# Shaping a Minibinder for an Endospore Appendage Protein

Some protein surfaces offer a binder few obvious handholds. The target here, an endospore appendages core domain-containing protein from *Paenibacillus*, presents strands and loops lined with small, mostly greasy side chains, with threonines, amides and a lone acid among them. A binder has to cover the greasy patches closely without burying a charge that has no partner, and it must also satisfy the polar groups at the edges.

The binder was a minibinder of 79 residues, with a first helix, a loop and a set of strands available to meet that surface. Every structure and every binding effect described below was computed, and none was measured. Each trial applied one or more replacements to the incumbent, the best design up to that point.

Target sequence: MVADSNFSCCSQVTYVQDQVCIPLNIVAVATAITQDLYRLNVNPLNLYVSGTILVAAAPAGRVLTVNFFLGGPTGTLIETDTLTIGTALAFTKTGFDTIQLEVAAGVGITPNITGELCVTPRYAISS

Starting binder sequence: DDDEEEVIEEDVENDEALLAAAAALIKEYLGDRPTLIESDSDDDEIVVFLRKDGITALLRIRRLPGGGRRLVFVVRRRN

Predicted structure:
Amino acid sequence: MVADSNFSCCSQVTYVQDQVCIPLNIVAVATAITQDLYRLNVNPLNLYVSGTILVAAAPAGRVLTVNFFLGGPTGTLIETDTLTIGTALAFTKTGFDTIQLEVAAGVGITPNITGELCVTPRYAISS
Amino acid sequence: DDDEEEVIEEDVENDEALLAAAAALIKEYLGDRPTLIESDSDDDEIVVFLRKDGITALLRIRRLPGGGRRLVFVVRRRN
């Protein structure tokens, strides 16, 4: 006789979290450039990643974007966001393994692009 | 080792000429949107390391005693 109600929330998923922060100090050149900031070395399919990207300084007039890829920087583009100097972009995403900064071509090359990327990947482990 | 290496040196008089020379070299050898591998700068020197496909380039810029700038561009191609 199996007539139990299954309202139970008794199953638990245990997460392990490791925060990594990476300082940014990038010399801008007049051409468009990219830089790979973070590469996850485990399977991203069951992984949540949260973090912040702060650009503290950058040359005026240069468009800065962050690109999220699955399968490395030549893989599938998952999302692109524009970065604003002085404001942190916060994110929580799954299904990516690569964070890339893109600096559009332009004439401004000073100051250097400075800031910080912090990421906290959350791994599910079973108990 | 069958890699090709090319070294280009140029003295320029001001920052505008420097930016133009650097941009032209990067575009000629690496094209659009090369990947920046590493960069560093201090009061005397700027170093930028770039890659696109099988080509890598080191751009080094130093201040000269007379007030000009020396640009050194080292390009390596894998054959």
């Amino acid at each position: 006789m199996v007539a139990d109600s299954n309202f139970s929330c008794c199953s638990q998923v245990t997460y392990v979290q490791d925060q990594v922060c990476i300082p940014l100090n990038i010399v801008a050149v007049a051409t468009a450039i990219t830089q790979d900031l973070y590469r996850l070395n485990v399977n991203p399919l069951n992984l949540y990643v949260s973090g912040t990207i702060l650009v503290a300084a950058a040359p005026a007039g240069r468009v800065l974007t962050v690109n999220f890829f699955l399968g490395g920087p030549t893989g599938t583009l998952i999302e692109t966001d524009t970065l604003t100097i002085g404001t942190a972009l916060a994110f929580t995403k799954t299904g990516f393994d690569t964070i890339q900064l893109e600096v559009a071509a332009g004439v401004g090359i000073t100051p250097n692009i400075t800031g910080e990327l912090c990421v906290t990947p959350r791994y599910a482990i079973s108990s | 080792d069958d890699d090709e290496e090319e070294v280009i040196e140029e003295d320029v008089e001001n920052d505008e000429a420097l930016l133009a020379a650097a941009a032209a070299l990067i575009k000629e050898y690496l094209g659009d949107r090369p990947t920046l591998i590493e960069s560093d700068s201090d009061d005397d020197e700027i170093v930028v390391f770039l890659r696109k496909d099988g080509i890598t380039a080191l751009l080094r810029i130093r201040r000269l005693p007379g007030g000009g700038r020396r640009l050194v561009f080292v390009v390596r191609r894998r054959n």

## The binder's second and third strands

The first trial combined S41Q, on the binder's second strand, with V48I, on its third. The starting design had no reliable modelled pose, so the old contacts of both residues were unknown. The pair was predicted to leave the binder a weaker one, and the starting design remained the incumbent. The new side chains had no dependable placement either, so the contacts could not explain the result. Both replacements enlarged a side chain, but neither was tested alone.

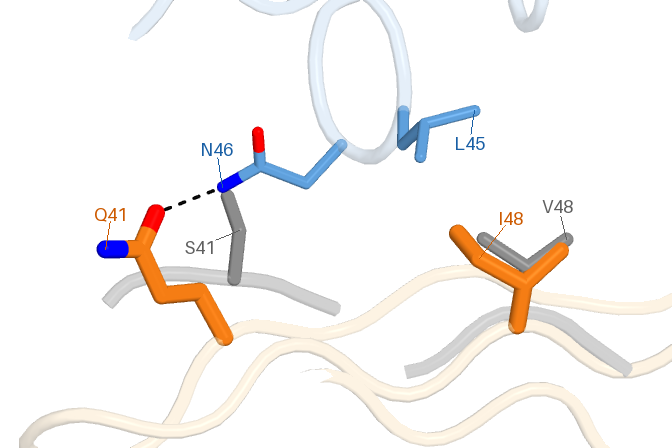
The S41Q and V48I replacements, with the old binder laid onto the new pose, are shown near the target's L45 and N46; the old side chains are gray, the new ones orange and the target's residues blue. In every panel, a dashed line is a polar contact in that particular model; the text counts only contacts that most of the models share.

The next trial made a single replacement on the second strand, E38N, which exchanged an acid for a neutral amide. What E38 had touched was again unknown. E38N appeared, by prediction, to improve binding to the target, and it was carried forward. The model now settled on a dependable pose, yet N38 itself made no lasting contact with the target. The benefit therefore had no visible source at the interface.

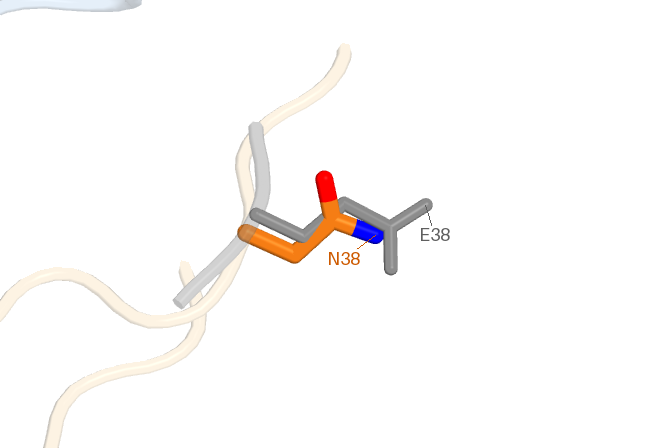
The E38N replacement is shown at a point where no target residue lies close enough to be drawn.

With a usable pose, V48 could be seen resting against the target's V27 and V29. The next trial was V48F alone, putting an aromatic ring in place of a small branched side chain. As a result, affinity was predicted to drop steeply, and V48 was retained. The pose was no longer reliable, so no new contacts could be read. A likely reason is that the bulky, rigid ring fitted poorly where valine had sat against two other valines.

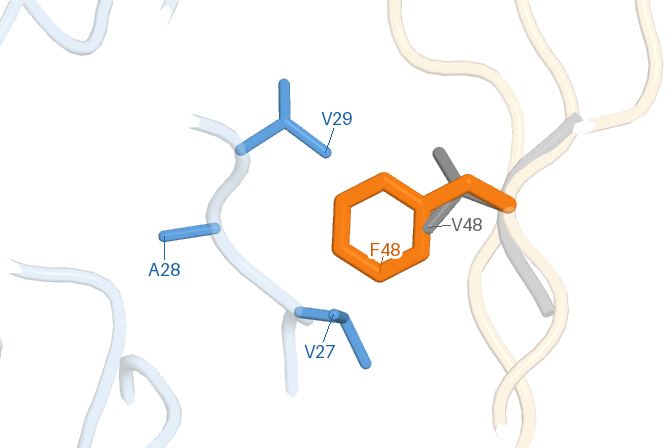
The V48F replacement, laid onto the earlier design's pose, is shown beside the target's V27, A28 and V29.

## The loop beside E102

A further trial joined R33L, T35Y and V48F. R33, in the loop before the second strand, had formed a salt bridge with the target's E102. T35, at the start of that strand, had only grazed the target's T34, and V48 had covered V27 and V29. The complex with all three replacements was predicted to be much looser than with the incumbent, which stayed unchanged. No dependable pose remained. V48F had already done badly alone, so it may account for much of the loss. R33L also removed the positive charge facing E102, but its share could not be separated.

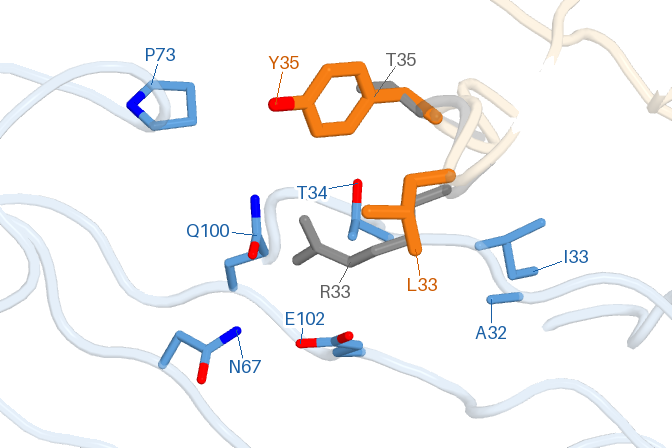
The R33L and T35Y replacements, laid onto the earlier design's pose, are shown near the target's I33, T34 and E102.

## The first helix, near I109 and T31

Attention then moved to the helix with L19D, paired with I46V on the third strand. L19 had packed against the target's I109, and I46 against V27. Together the replacements were predicted to leave the binder a stronger one, and both joined the incumbent. D19 still lay against I109 and V46 still covered V27, so the contacts did not show where the gain arose. Nor could it be assigned to either replacement.

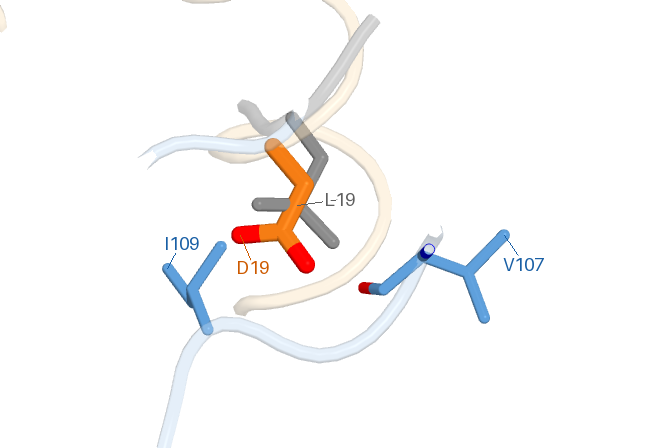
The L19D replacement is shown beside the target's V107 and I109.

Further along the helix, I26 had packed against the target's V29 and T31. The next trial replaced it through I26M and added T35S, at the position that lightly met the target's T34. The pair appeared, in the model, to impair binding to the target severely, and neither replacement was kept. The pose became unreliable. Methionine is longer and more flexible than isoleucine, and may have filled the same space less well, although T35S could have contributed.

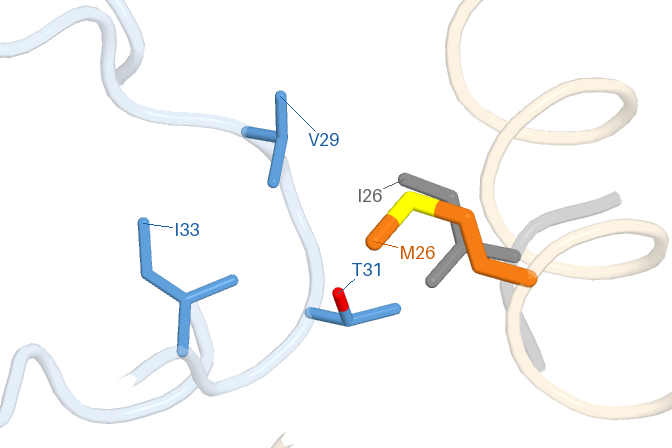
The I26M replacement is shown near the target's V29, T31 and I33.

## The loop and second strand, along I33 to Q35

P34 sat in the loop, packed against the target's I33, while its backbone hydrogen-bonded to the backbone of the target's T34. The next trial combined P34L with T35H and with L59I on the fourth strand. T35 had brushed the target's T34, and L59 had made slight contact with V29. As a result of the three replacements, affinity was predicted to fall heavily, and the incumbent stood. No trustworthy pose survived. Exchanging proline for leucine may have disturbed the loop's shape, but the other two replacements could not be ruled out.

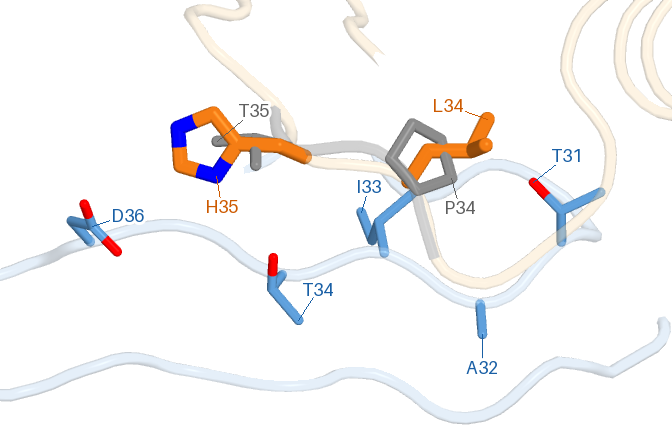
The P34L and T35H replacements are shown near the target's I33 and T34.

L36, two positions beyond the loop's R33, had packed against the target's I33 and Q35, and its backbone had hydrogen-bonded to that of T34. D40, further along the strand, had made only marginal contact with V27. The trial of L36S with D40V gave a complex predicted to be far looser than the incumbent's, and both were dropped. S36 kept the backbone hydrogen bond but lost its packing on I33 and Q35, while V40 met V27 as faintly as before. The likeliest reason is that serine was too small and polar to replace leucine's greasy cover.

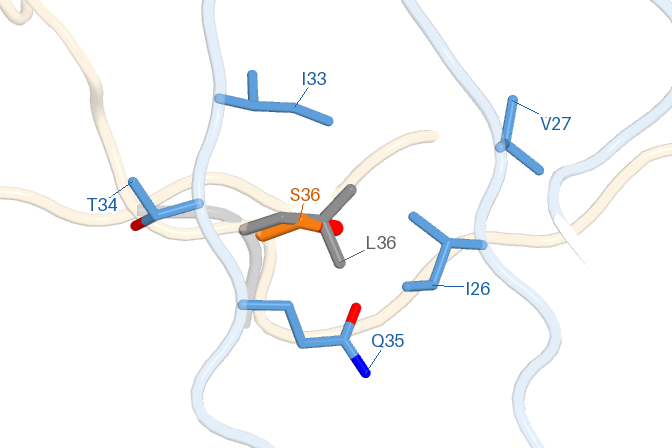
The L36S replacement is shown among the target's I33, T34 and Q35.

The same leucine was then changed to a charged residue, L36R, together with R33Q in the loop. At the outset R33 still bridged to E102, and L36 still covered I33 and Q35. The two replacements were predicted to leave the binder a much weaker one, and the incumbent was unchanged. The model offered no reliable pose. One plausible reading is that the pair removed a charge where the target had an acid and introduced one where it had a greasy isoleucine. The two effects could not be told apart.

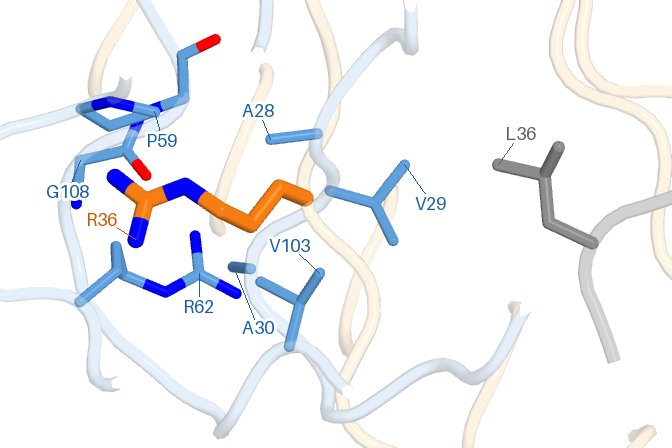
The L36R replacement, laid onto the earlier design's pose, is shown with the target's V29, R62 and I109 among the residues drawn.

## The helix face over A30 and T31, and the loop

A23, on the first helix, made light contact with the target's A30 and T31. The next trial enlarged it with A23L and added D40E and V46I. D40 had met V27 only faintly, whereas V46 had packed against it. The trio appeared, by prediction, to impair binding to the target, and none was retained. This happened even though L23 now packed firmly on A30 and T31, P34 gained contact with T31, and positions 40 and 46 kept their earlier contacts. More contact did not bring a better prediction, and the contacts did not say why.

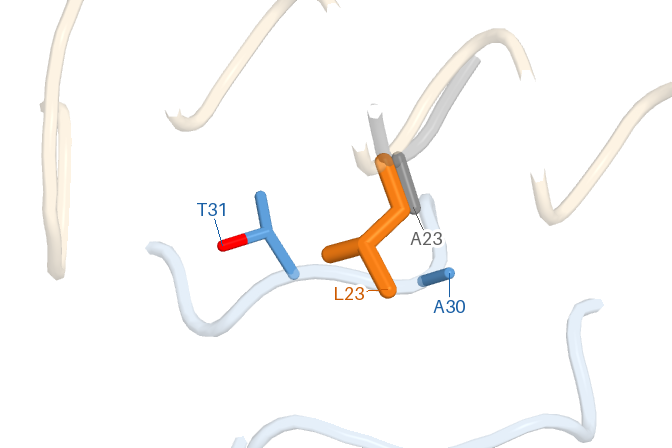
The A23L replacement is shown against the target's A30 and T31.

The following trial returned to the loop with R33K, which exchanged one positively charged side chain for another, and added I37L on the second strand. R33 had its salt bridge with E102, and I37 lightly touched Q35. As a result, affinity was predicted to rise, and both replacements entered the incumbent. K33 kept the salt bridge and also packed against A32, T34 and E102, while L37 touched Q35 much as isoleucine had. Keeping a positive charge opposite the acid, with closer packing around it, probably helped. I37L could still have played a part.

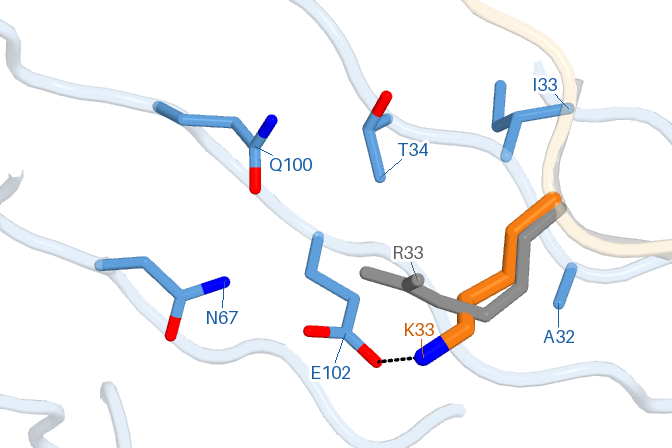
The R33K replacement is shown near the target's A32, T34 and E102.

Next came D3I on the first strand, with A23G and K27R on the helix. Of the three old residues, only A23 met the target, with its light touch on A30 and T31. The complex was predicted to be looser than the incumbent's, so all three were set aside. G23 still grazed T31 but no longer reached A30, and neither I3 nor R27 found a lasting contact. Glycine has no side chain to offer and can loosen a helix, which may explain part of the loss.

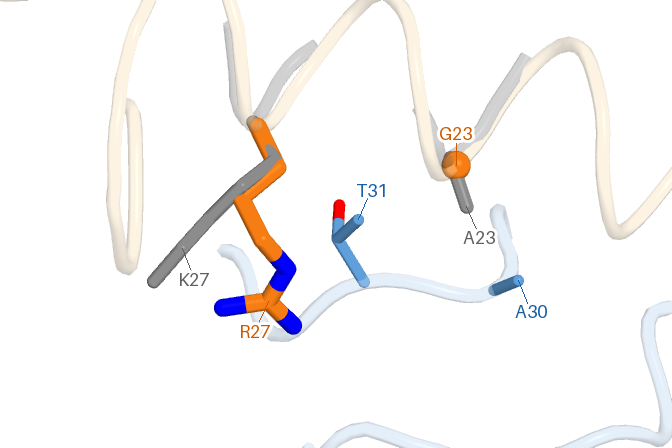
The A23G and K27R replacements are shown near the target's A30 and T31.

A narrower trial kept A23G and K27R but left out D3I, with the old residues making the contacts just described. This pair, too, was predicted to leave the binder a weaker one, and the incumbent held. D3I was therefore not needed for a loss. R27 now packed on T31, G23 still touched A30 and T31 lightly, and the side chain of D19 gained a hydrogen bond to the backbone of G108. Against that, L36 lost its packing on the target's I26. That loss may have mattered, but the contacts were mixed.

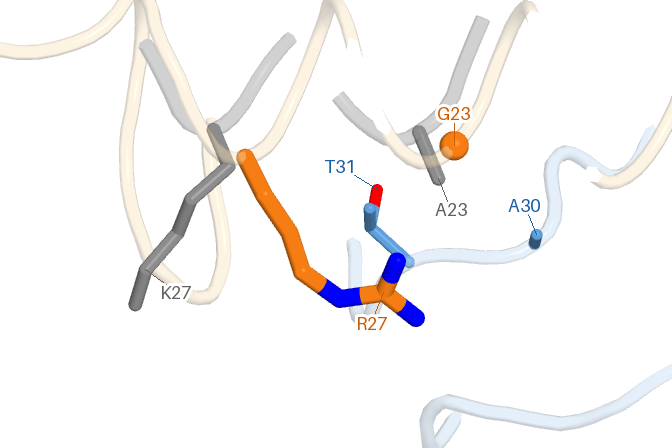
The A23G and K27R replacements, here without D3I, are shown near the target's A30 and T31.

The next trial placed A23M on the helix, P34K in the loop and V46I on the third strand. A23 had lightly met A30 and T31, P34 had packed on I33 and bonded through its backbone to T34, and V46 had covered V27. The set appeared, in the model, to impair binding to the target severely, and none was adopted. The pose was lost. A long charged lysine was probably a poor substitute for compact proline against I33, though its effect was not isolated.

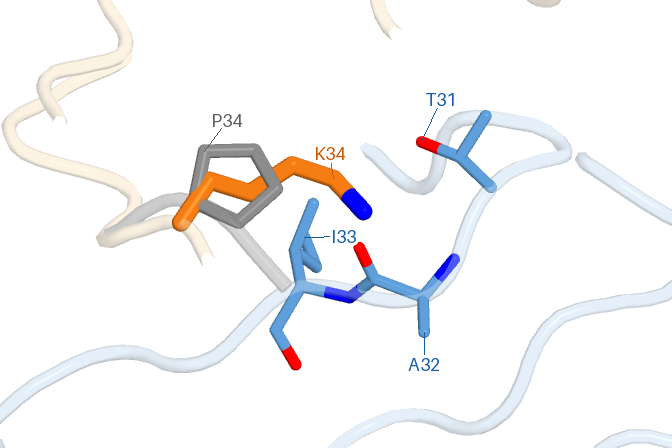
The P34K replacement, laid onto the earlier design's pose, is shown near the target's T31, A32 and I33.

## The middle of the second strand

Here L37 lightly touched the target's Q35, and D40 made its usual faint contact with V27. The trial paired L37Q with D40E. As a result, affinity was predicted to decrease, and both original residues stayed. Q37 lost the touch on Q35, while E40 met V27 no differently. The lost contact at position 37 is a possible cause, but a small one, and D40E could have contributed without any visible change.

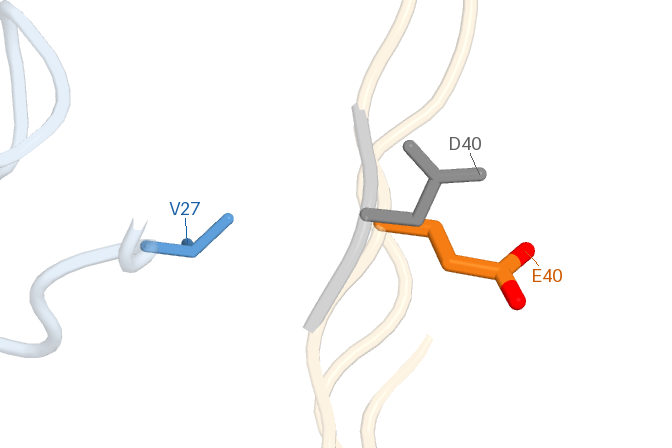
The D40E replacement is shown beside the target's V27.

## The helix again, and the strand over V27 and V29

L18A, K27R and Y29N were then tried together along the first helix. None of the three old residues had a lasting contact with the target. The resulting complex was predicted to be tighter than the incumbent's, and all three were carried forward. R27 now lightly touched T31, but A18 and N29 remained without target contacts. So slight a touch hardly accounts for the gain, and its origin stayed unclear.

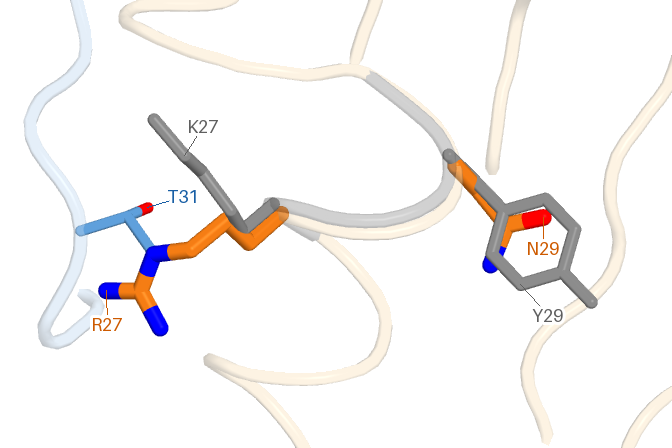
The K27R and Y29N replacements are shown near the target's T31.

A trial of D15L and A20L on the helix, with V48M on the third strand, followed. D15 and A20 had made no steady contact, while V48 had covered V27 and V29. The three replacements were predicted to leave the binder a stronger one, and all became part of the incumbent. L15 packed on I109, L20 brushed A30, and M48 kept both valine contacts. D19 also packed on A30 and hydrogen-bonded through its side chain to that residue's backbone, while A23 packed more firmly on A30. Replacing an acid with a greasy leucine beside I109 probably helped, though the share of each replacement is unknown.

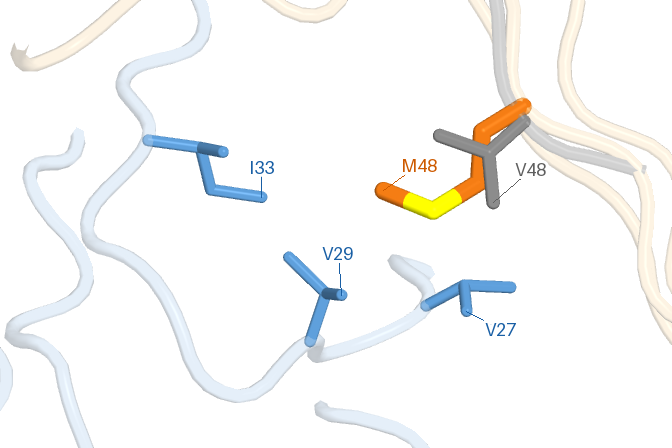
The V48M replacement is shown near the target's V27, V29 and I33.

## Helix, strand and loop edges

L15, now resting on I109, was next changed by L15Y, together with S39E on the second strand. S39 had packed on V27 and hydrogen-bonded through its side chain to that residue's backbone. The pair appeared, by prediction, to impair binding to the target severely, and the incumbent was kept. No dependable pose remained. Glutamate is larger than serine and charged, so it was probably ill suited to a place against V27, but L15Y may have been equally to blame.

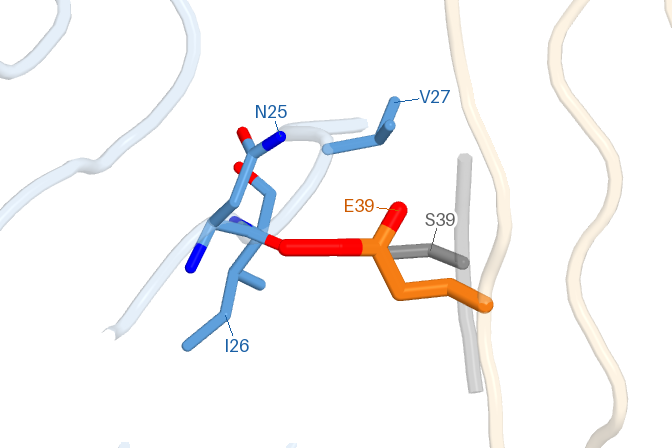
The S39E replacement is shown near the target's N25, I26 and V27.

Another trial combined A23L, K33E and P34K. A23 had packed on A30 and T31, K33 had paired with E102, and P34 had kept its packing on I33 and its backbone bond to T34. As a result, affinity was predicted to fall sharply, and all three were rejected. The pose again became unreliable. K33E set one acid facing another, where repulsion would be expected, although the other two replacements may have added to the harm.

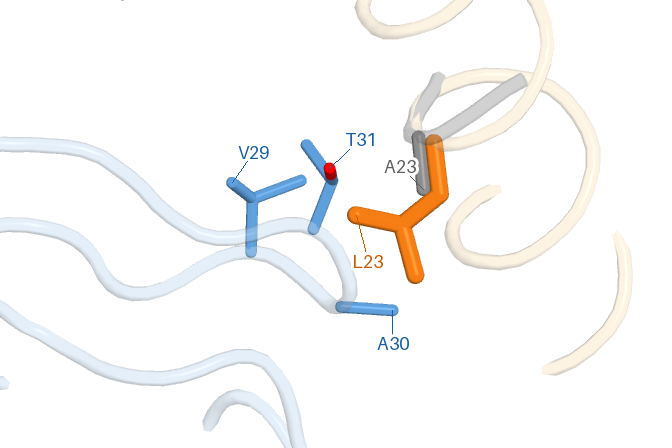
The A23L replacement, laid onto the earlier design's pose, is shown near the target's V29, A30 and T31.

The best design overall was therefore the one that emerged from the trial of D15L, A20L and V48M. It was predicted to bind far better than the starting design, with a confident modelled interface.

Final binder sequence: DDDEEEVIEEDVENLEAADLAAAALIRENLGDKPTLLNSDSDDDEVVMFLRKDGITALLRIRRLPGGGRRLVFVVRRRN

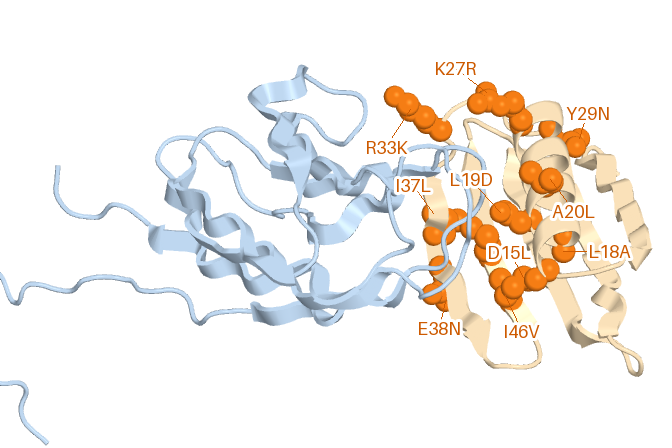
The whole final complex is shown with the target in pale blue, the binder in pale orange and the side chains that differ from the start as orange spheres.

## What this target wants from a binder

The predictions favor a greasy core with a few well-placed polar contacts. On the binder's helix, L15 covered the target's I109 and I26 covered V29 and T31. On its strands, L36 covered I33 and Q35, V46 covered V27, and M48 covered V27 and V29. Position 36 seems to need a greasy side chain, since both serine and arginine accompanied large predicted losses. Position 48 accepted methionine in a successful combination, but phenylalanine alone was strongly disfavored.

Position 33 is best given a positive charge to meet E102. Lysine appeared in a predicted gain, whereas leucine, glutamine and glutamate all appeared in large losses. Proline is the safer choice at position 34, where leucine and lysine both did badly in company. Small residues suit two further places: S39, bonded to the backbone of V27, and A23, against A30 and T31. At position 23, glycine, leucine and methionine all came with losses, even when leucine made more contact. D19 contributed a hydrogen bond to the backbone of A30, and S41 one to N112.

The predictions advise against an acid facing E102, a charge over I33 or V27, and an aromatic ring at position 48. Most of these lessons come from combined replacements, so they are best treated as leads to test singly. The gains from E38N and from the trio L18A, K27R and Y29N remain largely unexplained by contacts.